The target is Peptidase B from Enterobacterales, a bacterial enzyme that trims amino acids from the front end of peptides. The chain used here may be only one domain of it.

Target sequence: MTTETMQITLSHQPADARWGEKALLSTNNDGITIHLTGNGKLGAIQRAARKIDGQGIRQVTLAGEGWGLEQSWAFWQGFRGPKGQRSVEWPQLSADDRQELDRRLKIVDWVRDTINMPAEDLGPEQLRPAPLT

The site mixes several surfaces. Strands supply the target's Met6, Leu25, Thr27, Asn28, Gly31 and Ile32; helices supply Arg18, Trp19, Lys51, Ile52 and Gln55; loops supply Asp16, Gly20, Asn29, Asp30 and Ile57. So there are greasy patches, one large aromatic ring, and charges of both signs.

The binder is a small protein of 87 residues built from three helices. Helix 2 lies along the strands and reaches Lys51, while helix 3 covers Arg18 and Trp19.

Starting binder: MSRIERARELAMDLFREATRQGNKPMSNFGVGLMFVFADAEEEGEDADLDELIAKLDNVLDLFAEKNPGDAPAMRRIVRRLKRILRQ

Computed backbone of the complex, before any changes:
């Protein structure tokens, strides 16, 4: 049982050189930083999220600046896995953007249910923090 | 299991235990170490041992500088990782 989420932030600056030239990821006392210094920033977020998931991290918070709708969606696409529960505390999005995020998440569940697997009651609410009010 | 895989498992054990204890800096130190080993595993059998050890020392320096109370434990962990890699 874990009670803490891993804080994930975005930066447009390179990581400290000690992480390596053009490092995508670094960590510090606050959490993980994704370094968006090249082209294709949404793809980089998705790749970073895949690597984070690959380390067995299952509970994250999208924190700090830069987490709009498209960045949050890209992170989820890399962070979600074929099996196991995951939890994302979403950033503070506008009501319209949060509604669109929720719509995208439900459509992906429908495709999985229709194409490959019997319906599994793992709806978006079970995988997401409580909505903002 | 390769030496890099064994070393990464120790870093993963550190991450899990530090998380259970609520020791956030040590937990994030463990994650940083796992990123180093994951990148090395992607490079395959030809990963340069000297470069890998240097990356471990870099992560150690970054975290120990900010966490003097945990620095002795962090140094012991990295020393153990180096022994695994040098077998």
């Amino acid at each position: 049982m874990t009670t803490e989420t891993m804080q994930i932030t975005l930066s447009h600056q390179p990581a400290d050189a000690r992480w390596g030239e053009k490092a995508l990821l670094s960590t510090n006392n606050d959490g993980i930083t994704i370094h968006l210094t090249g082209n294709g920033k949404l793809g980089a977020i998705q790749r970073a999220a895949r690597k984070i998931d690959g380390q067995g991290i299952r509970q994250v918070t999208l924190a700090g600046e830069g987490w709009g709708l498209e960045q949050s969606w890209a992170f989820w696409q890399g962070f979600r896995g074929p099996k196991g529960q995951r939890s994302v505390e979403w950033p503070q999005l506008s009501a319209d953007d949060r509604q669109e995020l929720d719509r995208r998440l439900k459509i992906v569940d429908w495709v999985r249910d229709t194409i490959n697997m019997p319906a599994e009651d793992l709806g978006p609410e079970q995988l997401r923090p409580a909505p903002l009010t | 299991m390769s030496r890099i895989e064994r070393a990464r498992e120790l870093a993963m054990d550190l991450f899990r235990e530090a998380t259970r204890q609520g020791n956030k800096p040590m937990s994030n130190f463990g994650v940083g170490l796992m990123f180093v080993f994951a990148d090395a595993e992607e490079e395959g059998e030809d990963a340069d041992l000297d470069e890998l050890i240097a990356k471990l020392d870099n992560v150690l320096d970054l975290f120990a500088e900010k966490n003097p109370g945990d620095a002795p434990a962090m140094r012991r962990i990295v020393r153990r990782l180096k022994r695994i890699l040098r077998q």

Structures and outcomes alike are computed, not measured: each effect comes from comparing how a structure prediction model rates the modelled interfaces. Whether any design really binds is unknown. The first incumbent is the starting binder, and each design is compared with the incumbent of its moment.

Design 1: binder positions 63 and 67

What do p.Phe63Tyr + p.Asn67Glu do, one in helix 3 and one in the loop after it?

Prediction: together they are predicted to impair binding greatly, so the incumbent stays. In the incumbent, Phe63 rests against the target's Thr27 and Asn28, and Asn67 hydrogen-bonds to the target's Asn29. With the changes, the model settles on no dependable placement for either residue. Perhaps the added hydroxyl and the new negative charge suit these spots poorly, but the pair cannot be split.

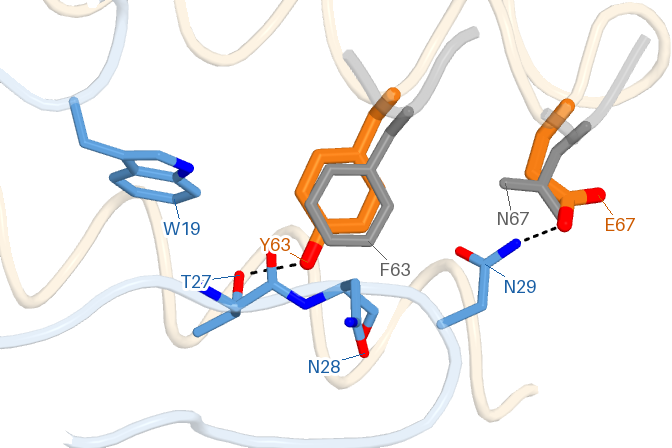
Binder change p.Phe63Tyr + p.Asn67Glu near target Trp19, Thr27, Asn28 and Asn29, with the old side chains gray, the new ones orange and the target's residues blue. The close-ups each come from a single predicted structure, whose polar contacts are dashed; a bond that most other predictions lack is treated as absent in the text.

Design 2: binder positions 36 and 66

What do p.Val36Ile in helix 2 and p.Lys66Glu in helix 3 do together?

Prediction: the pair is predicted to improve binding, and both changes carry forward in the new incumbent. Val36 has no steady target contact, whereas Ile36 sits against the target's Trp19. Residue 66 only skirts the target's Asn29, before and after. Elsewhere, Asn58 gives up its hydrogen bond to the backbone of Arg18. The larger greasy side chain meeting Trp19 may explain the gain, though Glu66 could also contribute.

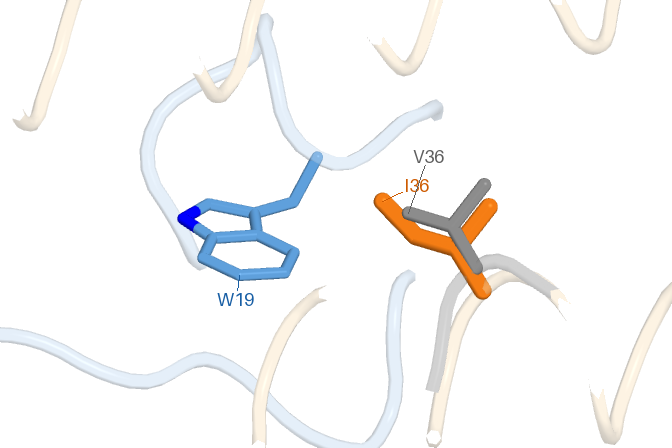
Binder change p.Val36Ile beside target Trp19.

Design 3: binder position 62

Does p.Leu62Ile, a swap between side chains of equal size but different shape, matter in helix 3?

Prediction: it is predicted to be harmful, and the incumbent stays. Leu62 touches the target's Asp16, Arg18 and Trp19; Ile62 keeps the last two but loses Asp16. Asn58 regains its hydrogen bond to the Arg18 backbone, which does not make up the difference. The likely inference is that the branched shape fills this spot less fully.

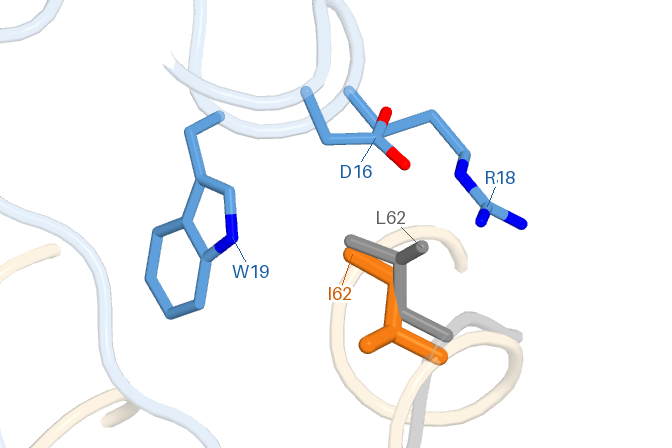
Binder change p.Leu62Ile near target Asp16, Arg18 and Trp19.

Design 4: binder position 27

What follows from p.Ser27Ala, near the start of helix 2?

Prediction: this change is predicted to improve binding, and it joins p.Val36Ile and p.Lys66Glu in the new incumbent. Neither Ser27 nor Ala27 has a steady contact with the target. The swap removes a polar hydroxyl, but the contacts do not explain why that should help.

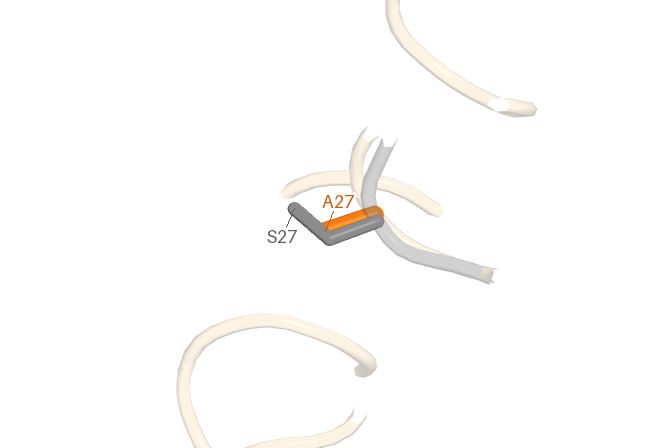
Binder change p.Ser27Ala, with no target residue close enough to be drawn.

Design 5: binder positions 45 and 62

How does the incumbent take p.Glu45Asp + p.Leu62Glu, the first in a loop and the second in helix 3?

Prediction: badly; the pair is predicted to impair binding greatly, and the incumbent stays. Residue 45 has no steady target contact either way. Glu62 keeps its touch on the target's Arg18 and adds a salt bridge to it, but the contacts with Asp16 and Trp19 go. An inference is that one new charge pair does not repay the lost greasy contact, with the caveat that two changes arrive at once.

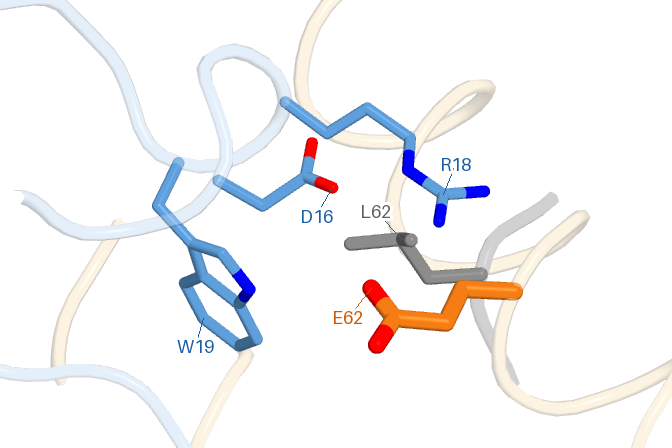
Binder change p.Leu62Glu near target Asp16, Arg18 and Trp19.

Design 6: binder position 62

What if the charge is positive instead, with p.Leu62Lys alone?

Prediction: it is predicted to be very harmful, and the incumbent stays. Lys62 still lies against the target's Arg18 but no longer meets Asp16 or Trp19. Here a single change carries the whole effect. It seems likely that a charged side chain is a poor stand-in for a greasy one beside Trp19.

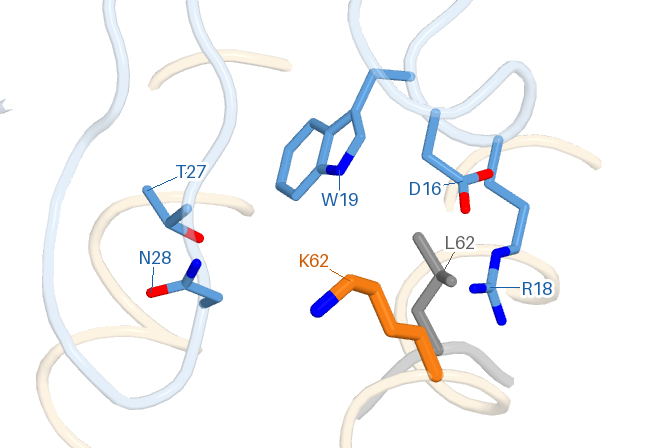
Binder change p.Leu62Lys near target Asp16, Arg18, Trp19, Thr27 and Asn28.

Design 7: binder positions 19 and 35

What do p.Thr19Ala in helix 1 and p.Phe35Leu in helix 2 do as a pair?

Prediction: they are predicted to be harmless, neither better nor worse than the incumbent, which stays. Phe35 touches the target's Leu25, Thr27, Ile32, Ile52 and Gln55; the smaller Leu35 keeps only Leu25 and Gln55. Thr19 has no steady contact, and Ala19 just grazes the target's Met1. Perhaps a greasy side chain is enough at 35, even without the ring.

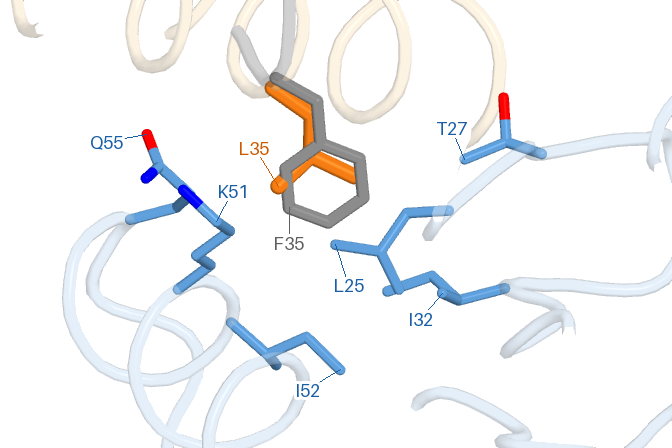
Binder change p.Phe35Leu near target Leu25, Thr27, Ile32, Lys51, Ile52 and Gln55.

Design 8: binder positions 62 and 66

Does p.Leu62Ile behave the same when joined by p.Glu66Lys, which restores the starting lysine?

Prediction: this pair is predicted to leave binding about where it was, and the incumbent stays. This time Ile62 holds all three of Leu62's target contacts, Asp16, Arg18 and Trp19, and Asn58 regains its hydrogen bond to the Arg18 backbone. Residue 66 stays at the fringe of Asn29. The kept contacts fit the milder result than in design 3, but the incumbent now has Ala27 and position 66 differs too, so the cause stays open.

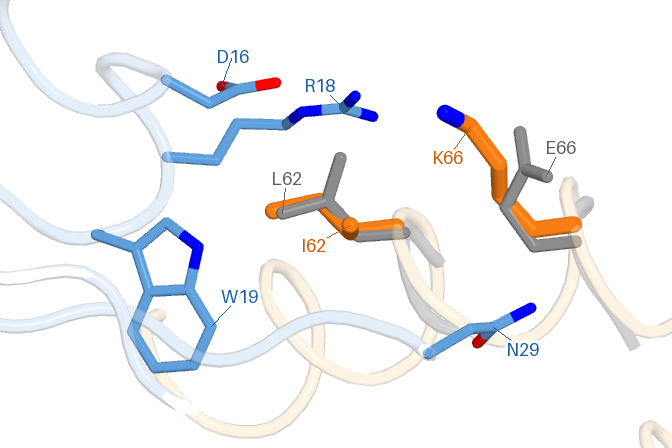
Binder change p.Leu62Ile + p.Glu66Lys near target Asp16, Arg18, Trp19 and Asn29.

Design 9: binder position 19

What does p.Thr19Ala do by itself?

Prediction: it is predicted to be harmless, and the incumbent stays. Thr19 has no steady target contact, while Ala19 comes only marginally close to the target's Thr2 and Glu4. The binder's Asn28 loses its touch on Met6, with no visible cost. Set beside design 7, this suggests that leucine at 35 costs little as well.

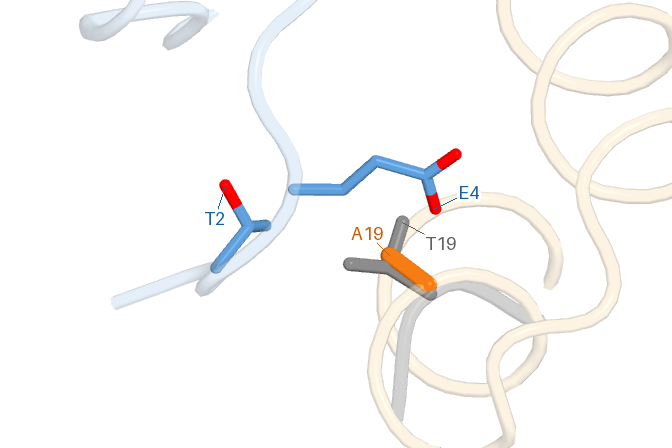
Binder change p.Thr19Ala near target Thr2 and Glu4.

Design 10: binder positions 55 and 62

Can neutral polar side chains serve in helix 3, as p.Lys55Gln + p.Leu62Gln?

Prediction: the pair is predicted to impair binding, and the incumbent stays. Lys55 lies against the target's Trp19, and Gln55 loses that contact. Gln62 keeps Arg18 and gains hydrogen bonds to Trp19 and to the backbone of Thr27, but gives up the contact with Asp16 and the packing on Trp19. The new polar links probably do not replace the lost packing; which change costs more is unresolved.

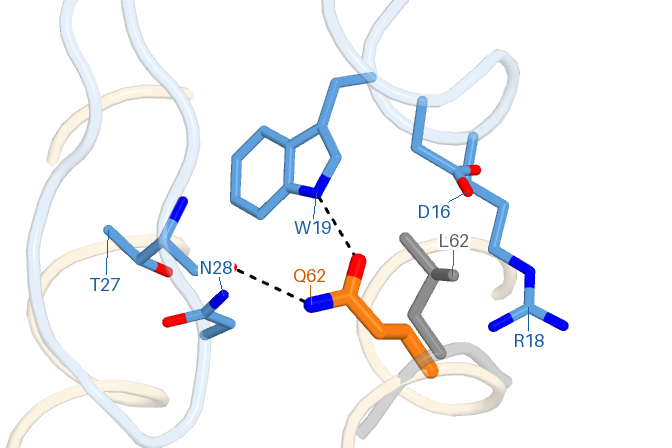
Binder change p.Leu62Gln near target Asp16, Arg18, Trp19, Thr27 and Asn28.

Design 11: binder position 16

Does p.Arg16Lys in helix 1 make a difference?

Prediction: no clear one; it is predicted to be harmless, and the incumbent stays. Neither side chain has a steady target contact, and both are positively charged, so little changes for the target to feel.

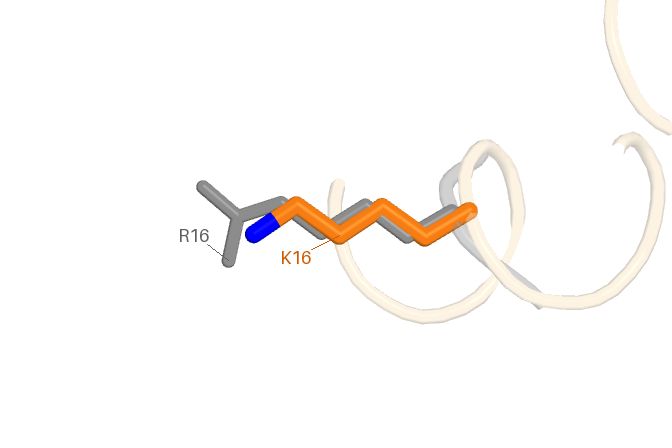
Binder change p.Arg16Lys, with no target residue close enough to be drawn.

Design 12: binder positions 31 and 58

What do p.Val31Ile in helix 2 and p.Asn58Pro in helix 3 do together?

Prediction: they are predicted to be very harmful, and the incumbent stays. Yet Ile31 keeps Val31's contacts with the target's Thr27, Ile32 and Ile57, and Pro58 still touches Arg18. The one listed loss is Phe15's contact with Ile57, which hardly accounts for so large a drop. Proline lacks the backbone hydrogen that helices normally use, so strain in helix 3 is a possible cause, though not an isolated one.

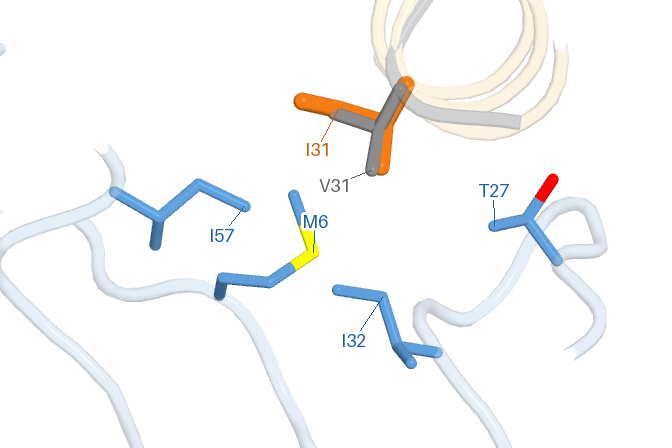
Binder change p.Val31Ile near target Met6, Thr27, Ile32 and Ile57.

Design 13: binder positions 39 and 42

What happens when two acids in helix 2 are replaced, as p.Asp39Asn + p.Glu42Tyr?

Prediction: binding is predicted to be greatly impaired, and the incumbent stays. Asp39 and Glu42 both form salt bridges with the target's Lys51. Asn39 merely comes near that lysine, and Tyr42 has no steady contact. Lys24 gains a salt bridge with the target's Glu4, while Ile36 loses Trp19. Removing both negative charges facing Lys51 is the likely reason, but their separate shares are unknown.

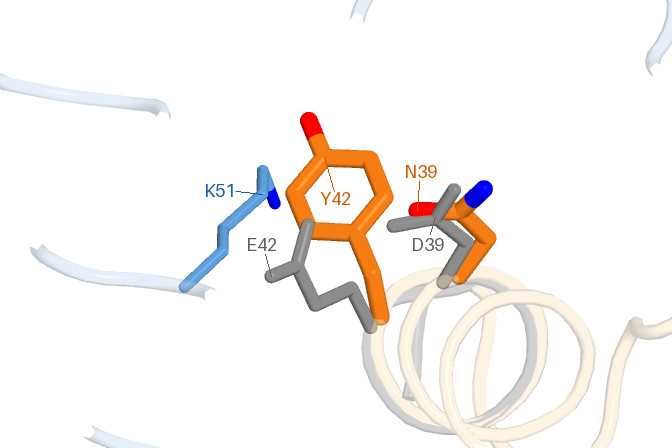
Binder change p.Asp39Asn + p.Glu42Tyr near target Lys51.

Design 14: binder position 55

Is the charge of Lys55 needed, or will p.Lys55Leu do?

Prediction: the change is predicted to be harmless, and the incumbent stays. Both Lys55 and Leu55 lie against the target's Trp19. This suggests that contact with the ring matters more here than the positive charge.

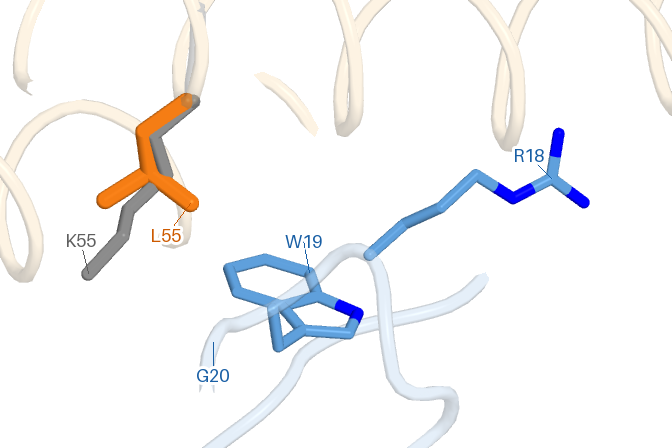
Binder change p.Lys55Leu near target Arg18, Trp19 and Gly20.

Design 15: binder position 28

Can the side chain grow by one carbon, as p.Asn28Gln in helix 2?

Prediction: yes, without evident gain or loss; it is predicted to be harmless, and the incumbent stays. Both versions touch the target's Met6, hydrogen-bond through their own backbone to Thr27, and use the side chain to bond the backbone of the target's Asn28. Gln28 trades a similar bond at Asn29 for one at Gly31, and Lys24 loses Asp30. The shared amide group probably explains the tolerance.

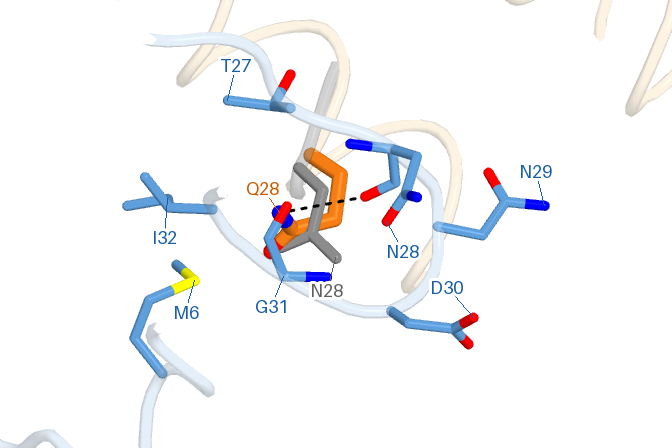
Binder change p.Asn28Gln near target Met6, Thr27, Asn28, Asn29, Asp30, Gly31 and Ile32.

Design 16: binder position 62

Is a smaller greasy side chain enough, as p.Leu62Val?

Prediction: it is predicted to impair binding greatly, and the incumbent stays. Val62 touches only the target's Arg18, losing Asp16 and Trp19, and Ile36 also lets go of Trp19. Valine is greasy but shorter, so size as well as greasiness appears to count.

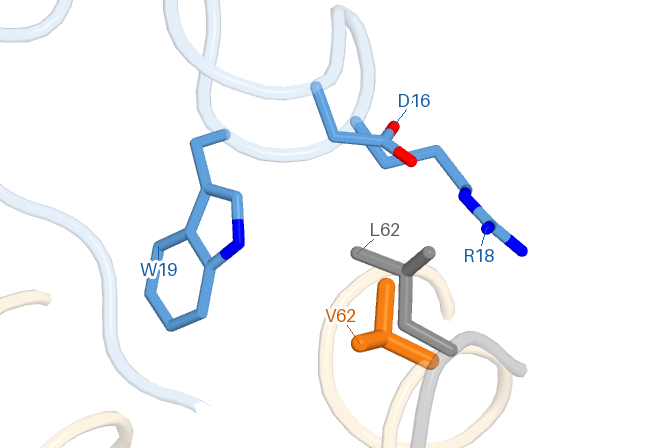
Binder change p.Leu62Val near target Asp16, Arg18 and Trp19.

The overall best

The best design is the incumbent set at design 4: the starting binder with p.Ser27Ala + p.Val36Ile + p.Lys66Glu. It is predicted to bind far better than the start.

Final binder: MSRIERARELAMDLFREATRQGNKPMANFGVGLMFIFADAEEEGEDADLDELIAKLDNVLDLFAEENPGDAPAMRRIVRRLKRILRQ

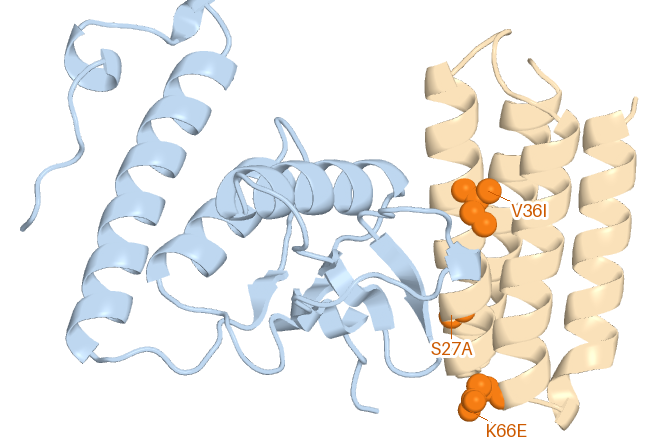
The whole final complex, with the target pale blue, the binder pale orange and the changed side chains p.Ser27Ala, p.Val36Ile and p.Lys66Glu as orange spheres.

What this target wants from a binder

Around the target's Trp19 and Arg18, the predictions favor leucine at binder position 62. Valine and lysine are each strongly disfavored, and glutamate and glutamine fare poorly in pairs. Isoleucine is harmful alone but neutral beside Lys66 in a later incumbent. At 55, lysine and leucine both serve by lying on Trp19. Isoleucine at 36 adds contact there, though its benefit is not separated from that of Glu66.

Facing Lys51, the predictions favor keeping the acids at 39 and 42; losing both together is costly. Along the strands, position 28 wants an amide, short or long, and 35 a greasy side chain, with phenylalanine or leucine acceptable. Val31 also lies on this greasy surface, but isoleucine there is tested only alongside proline at 58, a pair to avoid. Keeping Phe63 and Asn67 is the cautious choice, since changing both does great harm.

Away from steady contacts, positions 16 and 19 tolerate modest swaps. Alanine at 27 is favored for reasons the contacts do not show, a reminder that a list of contacts is not the whole account.